Substitutions in a nanobody against a HicB-like antitoxin

The target is a bacterial protein containing a HicB-like antitoxin domain.

Target sequence: MSQKQQFTAIIEREGDGYVSLCPQLDIASQGNTVEEAKNNLIEALELFFEVTDPTEVRSRLHSEVFVTNLEVIVG

Starting nanobody, numbered sequentially along the chain: EVQLVESGGGLVQPGRSLTLSCAASGFTGRIVIAGWYRQAPGKQRELVAAITEEETTYADSVKGRFTISRDNAKNSIYLQMNSLRPEDTALYYCAALIDEGRLSLYWGQGTQVTVSS

Computed backbone of the complex, before any changes:
């Protein structure tokens, strides 16, 4: 049965385009715009889930991902 | 830079066969999952077939008519399309999840398949 699940996307500028990363699964994609990079990442995740055995999905999945801020002294 | 280049599209009559090829280059890792997608005018792009090292998956509309395969030595992915129908007319895209430390999805530019009398 298919179901909707939430995943984190981290999107950053790289050169003339954008790269997108899902840290929970360590799966990435890219695009010429932020929206394209996001949509391509969605398609990458959907392809992965479509063809990957659930046991292998669990072994790849990082169940807890935390995003926070750091203050560091530079120079 | 990773490139996926599709070839083999064209105009064919209903009932005939066509083979699409996708050659992948520009990476040092390996293709983990590959697939063929298609997009007809005015419709959303849909997955047609996908392949891993051990399994294949097909859309219901193409089961029994299309076969996906791969040649890991050539980094190539193929789609054999038999018993073609007008509704198979679409732009066909190759896509691959490639492992270069993490899995990254890449797309080809597409090859047109037109099935018409």
């Amino acid at each position: 049965m298919s179901q909707k699940q939430q995943f984190t996307a981290i999107i950053e500028r790289e050169g003339d385009g954008y790269v997108s990363l899902c840290p929970q699964l360590d799966i990435a994609s890219q695009g010429n715009t932020v929206e394209e990079a996001k949509n391509n990442l969605i398609e990458a995740l959907e392809l992965f889930f479509e063809v990957t055995d659930p046991t292998e999905v669990r072994s790849r999945l990082h169940s807890e991902v935390f995003v926070t801020n750091l203050e560091v002294i530079v120079g | 830079e990773v490139q996926l280049v599709e070839s083999g599209g064209g105009l064919v009559q209903p009932g005939r066969s066509l083979t699409l090829s996708c050659a992948a280059s520009g990476f040092t890792g390996r293709i983990v999952i590959a697939g063929w997608y298609r997009q007809a005018p005015g419709k959303q792009r849909e997955l047609v077939a996908a392949i891993t090292e051990e399994e294949t998956t097909y859309a219901d509309s193409v089961k029994g008519r299309f076969t996906i395969s791969r040649d890991n030595a050539k980094n190539s992915i193929y789609l054999q399309m038999n018993s073609l129908r007008p509704e198979d007319t679409a732009l066909y895209y190759c896509a691959a999840l490639i492992d270069e430390g993490r899995l990254s999805l890449y797309w080809g530019q597409g090859t047109q398949v037109t099935v018409s009398s």

Every structure and every effect on binding described here is computed rather than measured.

The first round places isoleucine at the nanobody's Thr57 in CDR2 and, in CDR3, asparagine in place of Arg102, lysine in place of Leu103 and threonine in place of Leu105. Predicted affinity is far lower, and the starting design is retained. In that design, Arg102 forms a salt bridge with target Asp26, Leu103 lies against target Ile27, Phe48 and Arg60, and Leu105 meets target Glu43 and Ala44. Both leucines also hydrogen-bond through their backbones to a target strand. The variant cannot be placed on the target with confidence. Losing nonpolar packing along with the salt bridge is a plausible cause, but no single substitution can be blamed.

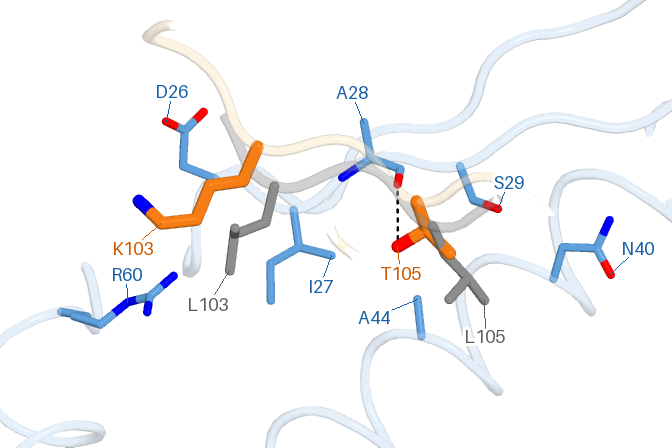
Threonine in place of Leu105 and lysine in place of Leu103, with old side chains gray, new ones orange and target residues, including Ile27, Ala28 and Ala44, blue. Only one of the repeated predictions is pictured each time, with dashes for its possible hydrogen bonds; the text follows the consensus of the predictions, so the two can differ.

In the second round, aspartate in place of the nanobody's Thr52 is predicted to be neutral and is not kept. This CDR2 threonine rests on target Val51, which aspartate only grazes, and the nanobody's framework Leu47 loses contact with the target's own Leu47. Neither contact appears decisive here.

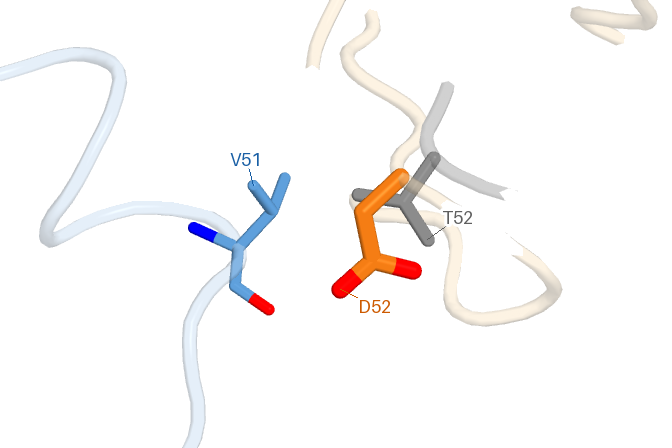
Aspartate in place of nanobody Thr52, beside target Val51.

The third round, tyrosine in place of Ile33 in CDR1, underperforms in silico, so isoleucine stays. Ile33 covers a hydrophobic patch on a target helix, made of Leu47, Phe48 and Val51. Tyrosine gives up Phe48, while nanobody Leu47 and Leu97 come away from target Leu47, and nanobody Thr52 from Val51. The larger ring probably keeps its neighbours from settling against the helix.

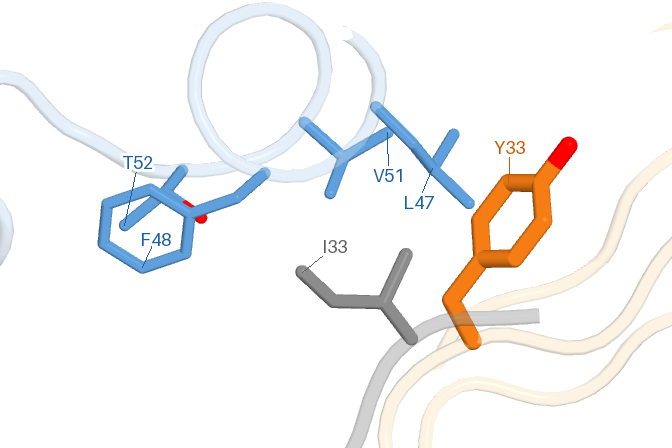
Tyrosine in place of Ile33, with target Leu47, Phe48, Val51 and Thr52.

Round four puts threonine in place of Ser104 in CDR3. It is predicted to boost binding and gives the best design so far. Both residues sit against target Ala28, so the contacts do not explain the gain. Threonine's branched side chain favors an extended backbone and may steady this segment alongside the target strand.

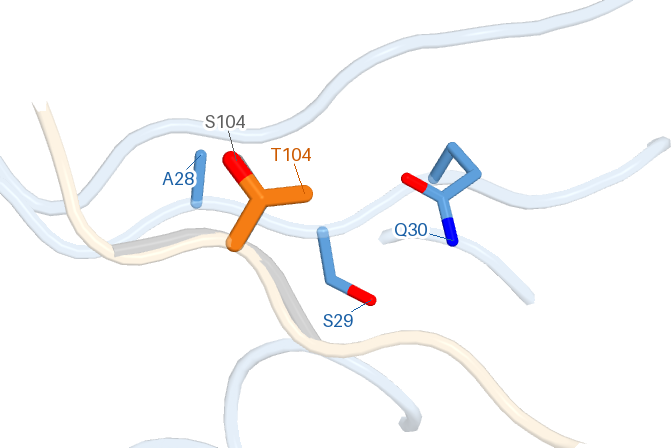
Threonine in place of Ser104, with target Ala28, Ser29 and Gln30.

With threonine in place of Tyr106, also in CDR3, predicted affinity is lower in round five, and tyrosine is retained. The tyrosine leans on target Gln30, which threonine scarcely reaches. The broad aromatic ring seems to supply packing that a short side chain cannot.

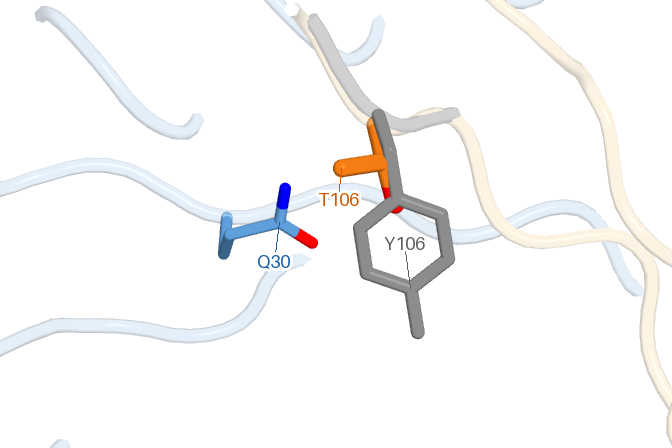
Threonine in place of Tyr106, beside target Gln30.

Round six tries tyrosine in place of Arg102 in CDR3. The substitution is predicted to be neutral, and arginine remains. Tyrosine preserves the packing against target Leu21 and Asp26 but cannot form the salt bridge with Asp26. This suggests that the charge pair is dispensable when a large side chain still covers the same surface.

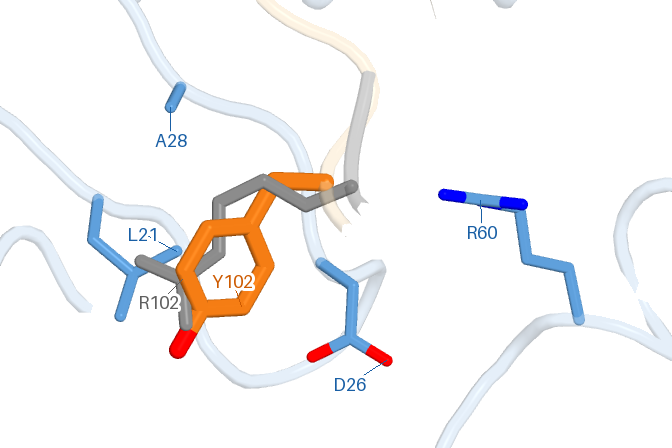
Tyrosine in place of Arg102, with target Leu21, Asp26, Ala28 and Arg60.

In round seven, phenylalanine in place of Leu105 in CDR3 is predicted to boost binding greatly, and it joins Thr104 in the best design so far. The backbone hydrogen bonds to target Ala28, Ser29 and Gln30 persist, as does the packing against Glu43 and Ala44, and the ring now reaches target Leu47. In the nanobody framework, Trp107 gains a hydrogen bond to target Asn40, while Arg45 loses its salt bridge with Glu43. The larger hydrophobic group probably fills the space between the target's strand and helix more completely.

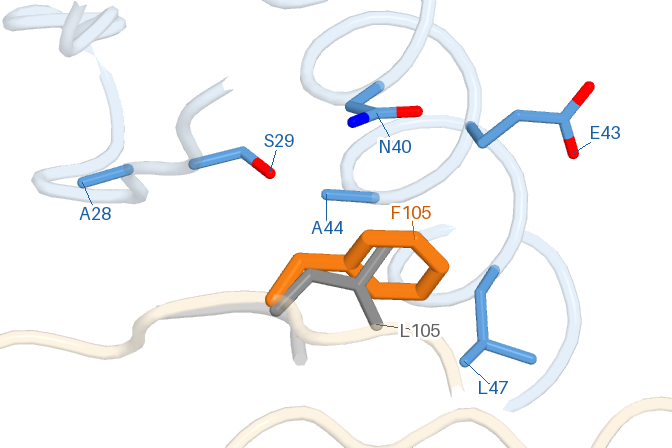
Phenylalanine in place of Leu105, with target Ala28, Glu43, Ala44 and Leu47.

Asparagine in place of Phe105, in round eight, is predicted to be deleterious and is set aside. It keeps the backbone bonds, touches target Ala44 and hydrogen-bonds to target Ser29, but no longer lies against target Glu43 or Leu47. The Arg45 salt bridge returns and the Trp107 hydrogen bond disappears. The added polar contacts apparently do not repay the loss of the ring.

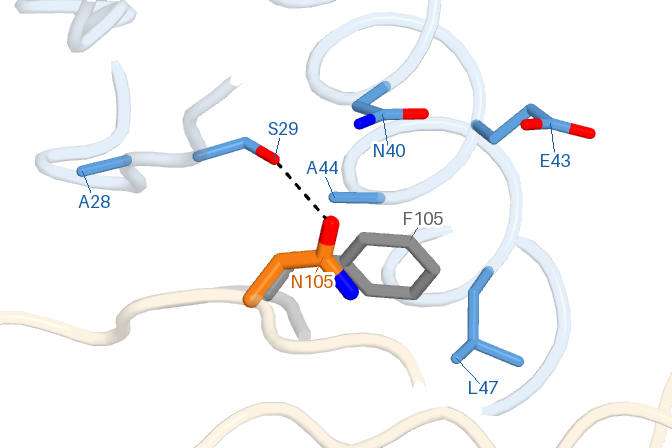
Asparagine in place of Phe105, with target Ser29, Glu43, Ala44 and Leu47.

Round nine combines alanine in place of Val32 in CDR1 with aspartate in place of Thr52, alanine in place of Glu55 and serine in place of Thr57 in CDR2. The combination outperforms the best design so far in silico, and all four substitutions are carried forward. Ser57 rests against target Glu50 and hydrogen-bonds to it, where threonine made only glancing contact. Asp52 maintains the packing on target Val51, Ala55 just brushes that residue, and position 32 has no steady target contact before or after. Elsewhere, framework Tyr37 now meets target Glu43, and Phe105 extends to target Asn40. The serine hydrogen bond is an attractive explanation, but its effect is not isolated.

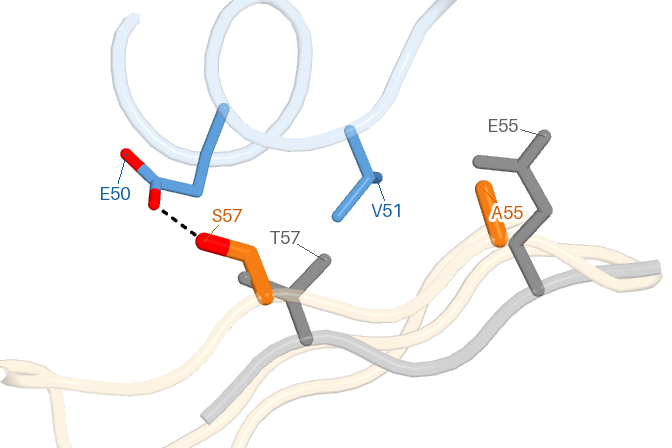
Serine in place of Thr57 and alanine in place of Glu55, with target Glu50 and Val51.

Round ten returns glutamate in place of Ala55. Predicted affinity is essentially unchanged, and alanine stays. Either side chain only skims target Val51, so this position is unlikely to account for the preceding gain.

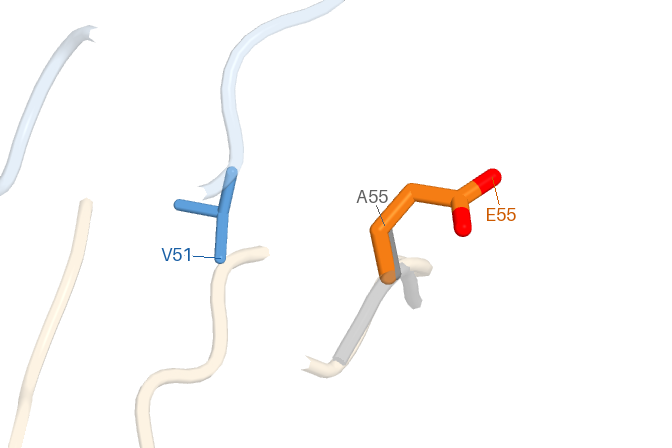
Glutamate in place of Ala55, beside target Val51.

In round eleven, the nanobody receives tyrosine in place of Ile33, lysine in place of Ala55, tyrosine in place of Ser57 and glutamate in place of Phe105. Together they are predicted to diminish binding sharply, and none is kept. Tyr33 leaves target Leu47 and hydrogen-bonds to target Thr52, Lys55 settles on Val51, and Tyr57 touches Glu50 without serine's hydrogen bond. Glu105 bonds to target Ser29 and the backbone of Ala44 but forfeits the ring's packing against Asn40, Glu43 and Leu47. Burying a carboxylate near target Glu43 is probably costly, although Tyr33 already underperforms alone and the effects cannot be separated.

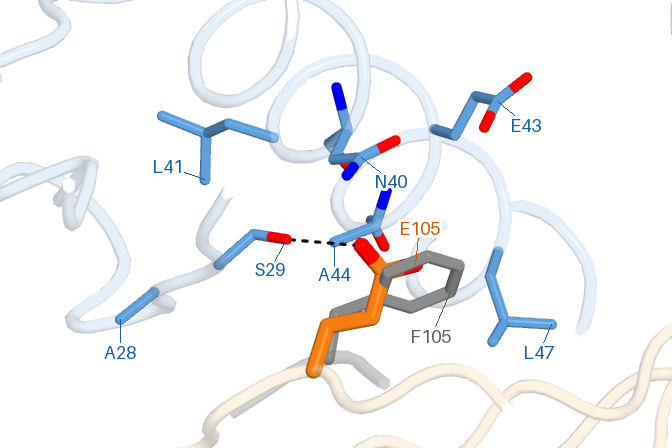
Glutamate in place of Phe105, with target Ser29, Asn40, Glu43, Ala44 and Leu47.

Round twelve, arginine in place of Phe105, is predicted to be strongly deleterious, and phenylalanine remains. Arginine forms a salt bridge with target Glu43 and still touches Ala44, but loses the packing on target Asn40 and Leu47. Nanobody Arg45 regains its own salt bridge, while Tyr37 parts from Glu43, Tyr106 parts from Gln30, and Trp107 loses its bond to Asn40. Even a complementary charge seems a poor exchange for hydrophobic bulk at this site.

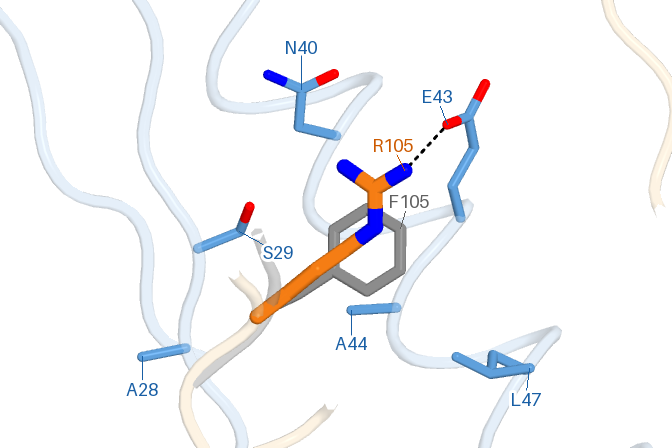
Arginine in place of Phe105, with target Asn40, Glu43, Ala44 and Leu47.

Round thirteen introduces phenylalanine in place of Ile51 in CDR2, with histidine in place of Arg102, tyrosine in place of Leu103 and phenylalanine in place of Thr104 in CDR3. The set underperforms in silico and is discarded. Position 51 stays at the margin of the interface, and Tyr103 and Phe104 keep their predecessors' contacts. His102 still touches target Asp26 but loses the salt bridge and the packing on Leu21 and Ala28. Phe105 also loses its backbone bond to target Gln30, and Tyr37 its contact with Glu43. Either histidine's shorter reach or crowding by the new rings could be responsible.

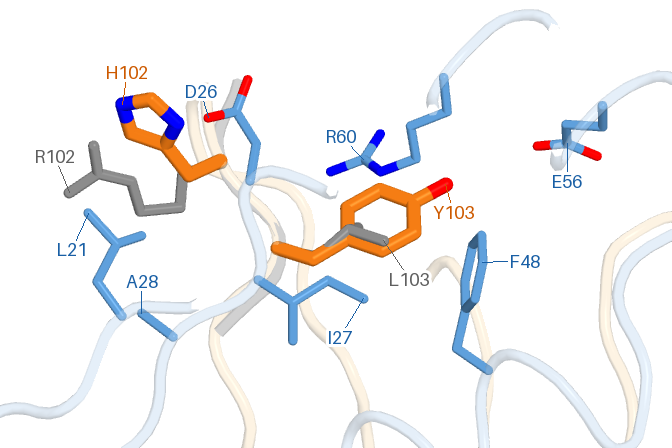
Tyrosine in place of Leu103 and histidine in place of Arg102, with target Leu21, Asp26, Ile27, Phe48 and Arg60.

Serine in place of Ala55 is predicted to be neutral in round fourteen and is not adopted. Like alanine and glutamate, it makes only marginal contact with target Val51, as befits a tolerant position at the edge of the interface.

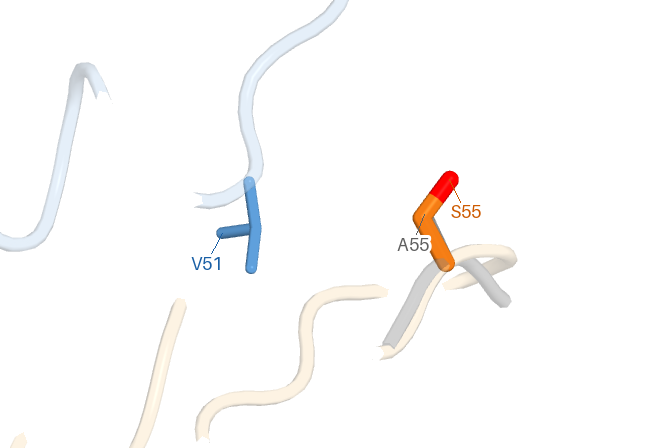
Serine in place of Ala55, beside target Val51.

Round fifteen puts methionine in place of Ala50 in CDR2. Predicted affinity is lower, so alanine is retained. Methionine presses against target Leu47, Glu50 and Val51, which alanine hardly reaches. However, nanobody Leu47 and Ser57 both lose their hold on Glu50, including the serine hydrogen bond. The longer side chain appears to gain its contacts at its neighbours' expense.

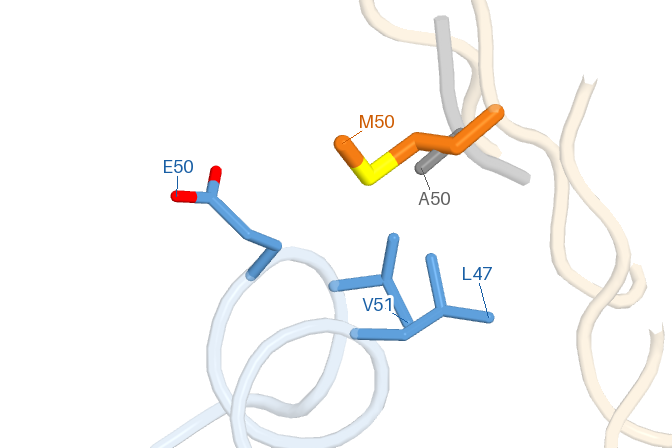
Methionine in place of Ala50, with target Leu47, Glu50 and Val51.

Round sixteen combines tyrosine in place of Ala50 with, in CDR3, methionine in place of Leu97, lysine in place of Arg102 and valine in place of Thr104. These are predicted to diminish binding and are not carried forward. Tyr50 lies on target Glu50 and Val51 and bonds to the Glu50 backbone, Met97 adds contact with target Ile27, and Val104 stays on Ala28. Lys102 keeps only the packing on target Asp26, with no salt bridge. Nanobody Ile33, Tyr37 and Leu47 lose contact with target Phe48, Glu43 and Glu50, respectively. Bulk at position 50 may again disturb its surroundings, though the other substitutions could contribute.

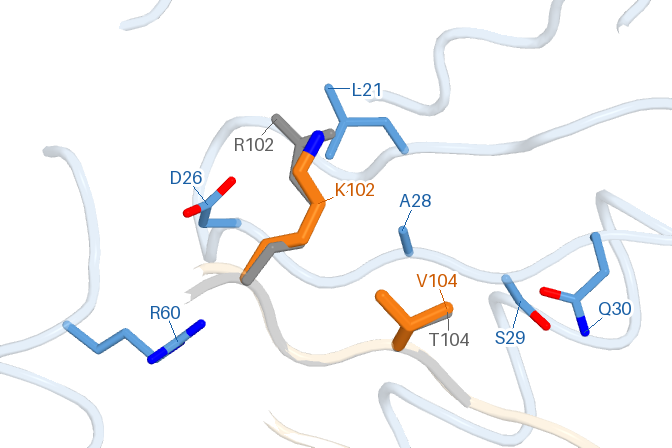
Lysine in place of Arg102 and valine in place of Thr104, with target Leu21, Asp26 and Ala28.

In round seventeen, leucine in place of Phe105 underperforms in silico, and phenylalanine stays. Leucine preserves the backbone bonds and the packing on target Glu43 and Ala44 but falls short of Asn40 and Leu47. The Arg45 salt bridge returns, while the Trp107 hydrogen bond, the Tyr37 contact and the contact between the two Leu47 residues are lost. Size and shape therefore seem to matter here as well as hydrophobicity.

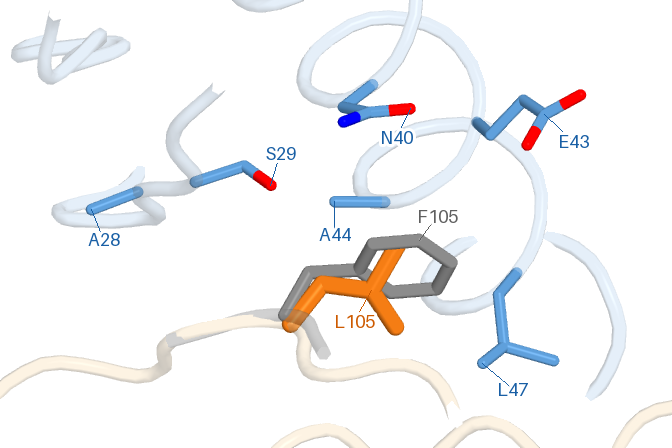
Leucine in place of Phe105, with target Asn40, Glu43, Ala44 and Leu47.

The best design overall is that of round nine, whose predicted affinity is far higher than the starting nanobody's and whose interface is modelled with confidence. Its new residues are Ala32, Asp52, Ala55, Ser57, Thr104 and Phe105.

Final sequence: EVQLVESGGGLVQPGRSLTLSCAASGFTGRIAIAGWYRQAPGKQRELVAAIDEEATSYADSVKGRFTISRDNAKNSIYLQMNSLRPEDTALYYCAALIDEGRLTFYWGQGTQVTVSS

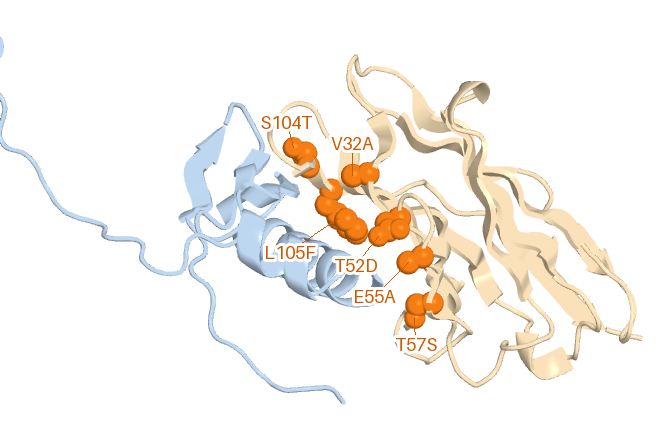
The whole final complex, with the target pale blue, the nanobody pale orange and side chains that differ from the start as orange spheres.

Against this target, the predictions favor a CDR3 whose backbone pairs with the strand at target Asp26 and Ala28 while its side chains reach toward the adjacent helix. The clearest preference is for phenylalanine at nanobody position 105, ahead of leucine and asparagine and far ahead of arginine. Threonine is preferred to serine at 104, and tyrosine to threonine at 106. Position 102 accepts arginine or tyrosine, both large enough to cover target Leu21 and Asp26. Leu97 and Leu103 supply hydrophobic packing around target Phe48, although neither is tested alone.

Along the helix, the favored design has Ile33 on the patch of target Leu47, Phe48 and Val51, supported by framework Tyr37, Leu47 and Trp107. It keeps a small residue at nanobody position 50 and has Ser57 bonded to target Glu50, though serine's benefit is seen only in combination. Positions 52 and 55 tolerate the small or acidic residues tried singly. The predictions argue against extra bulk at 33 or 50, against polar or charged side chains at 105, and against giving up well-fitted nonpolar packing for an added hydrogen bond or salt bridge.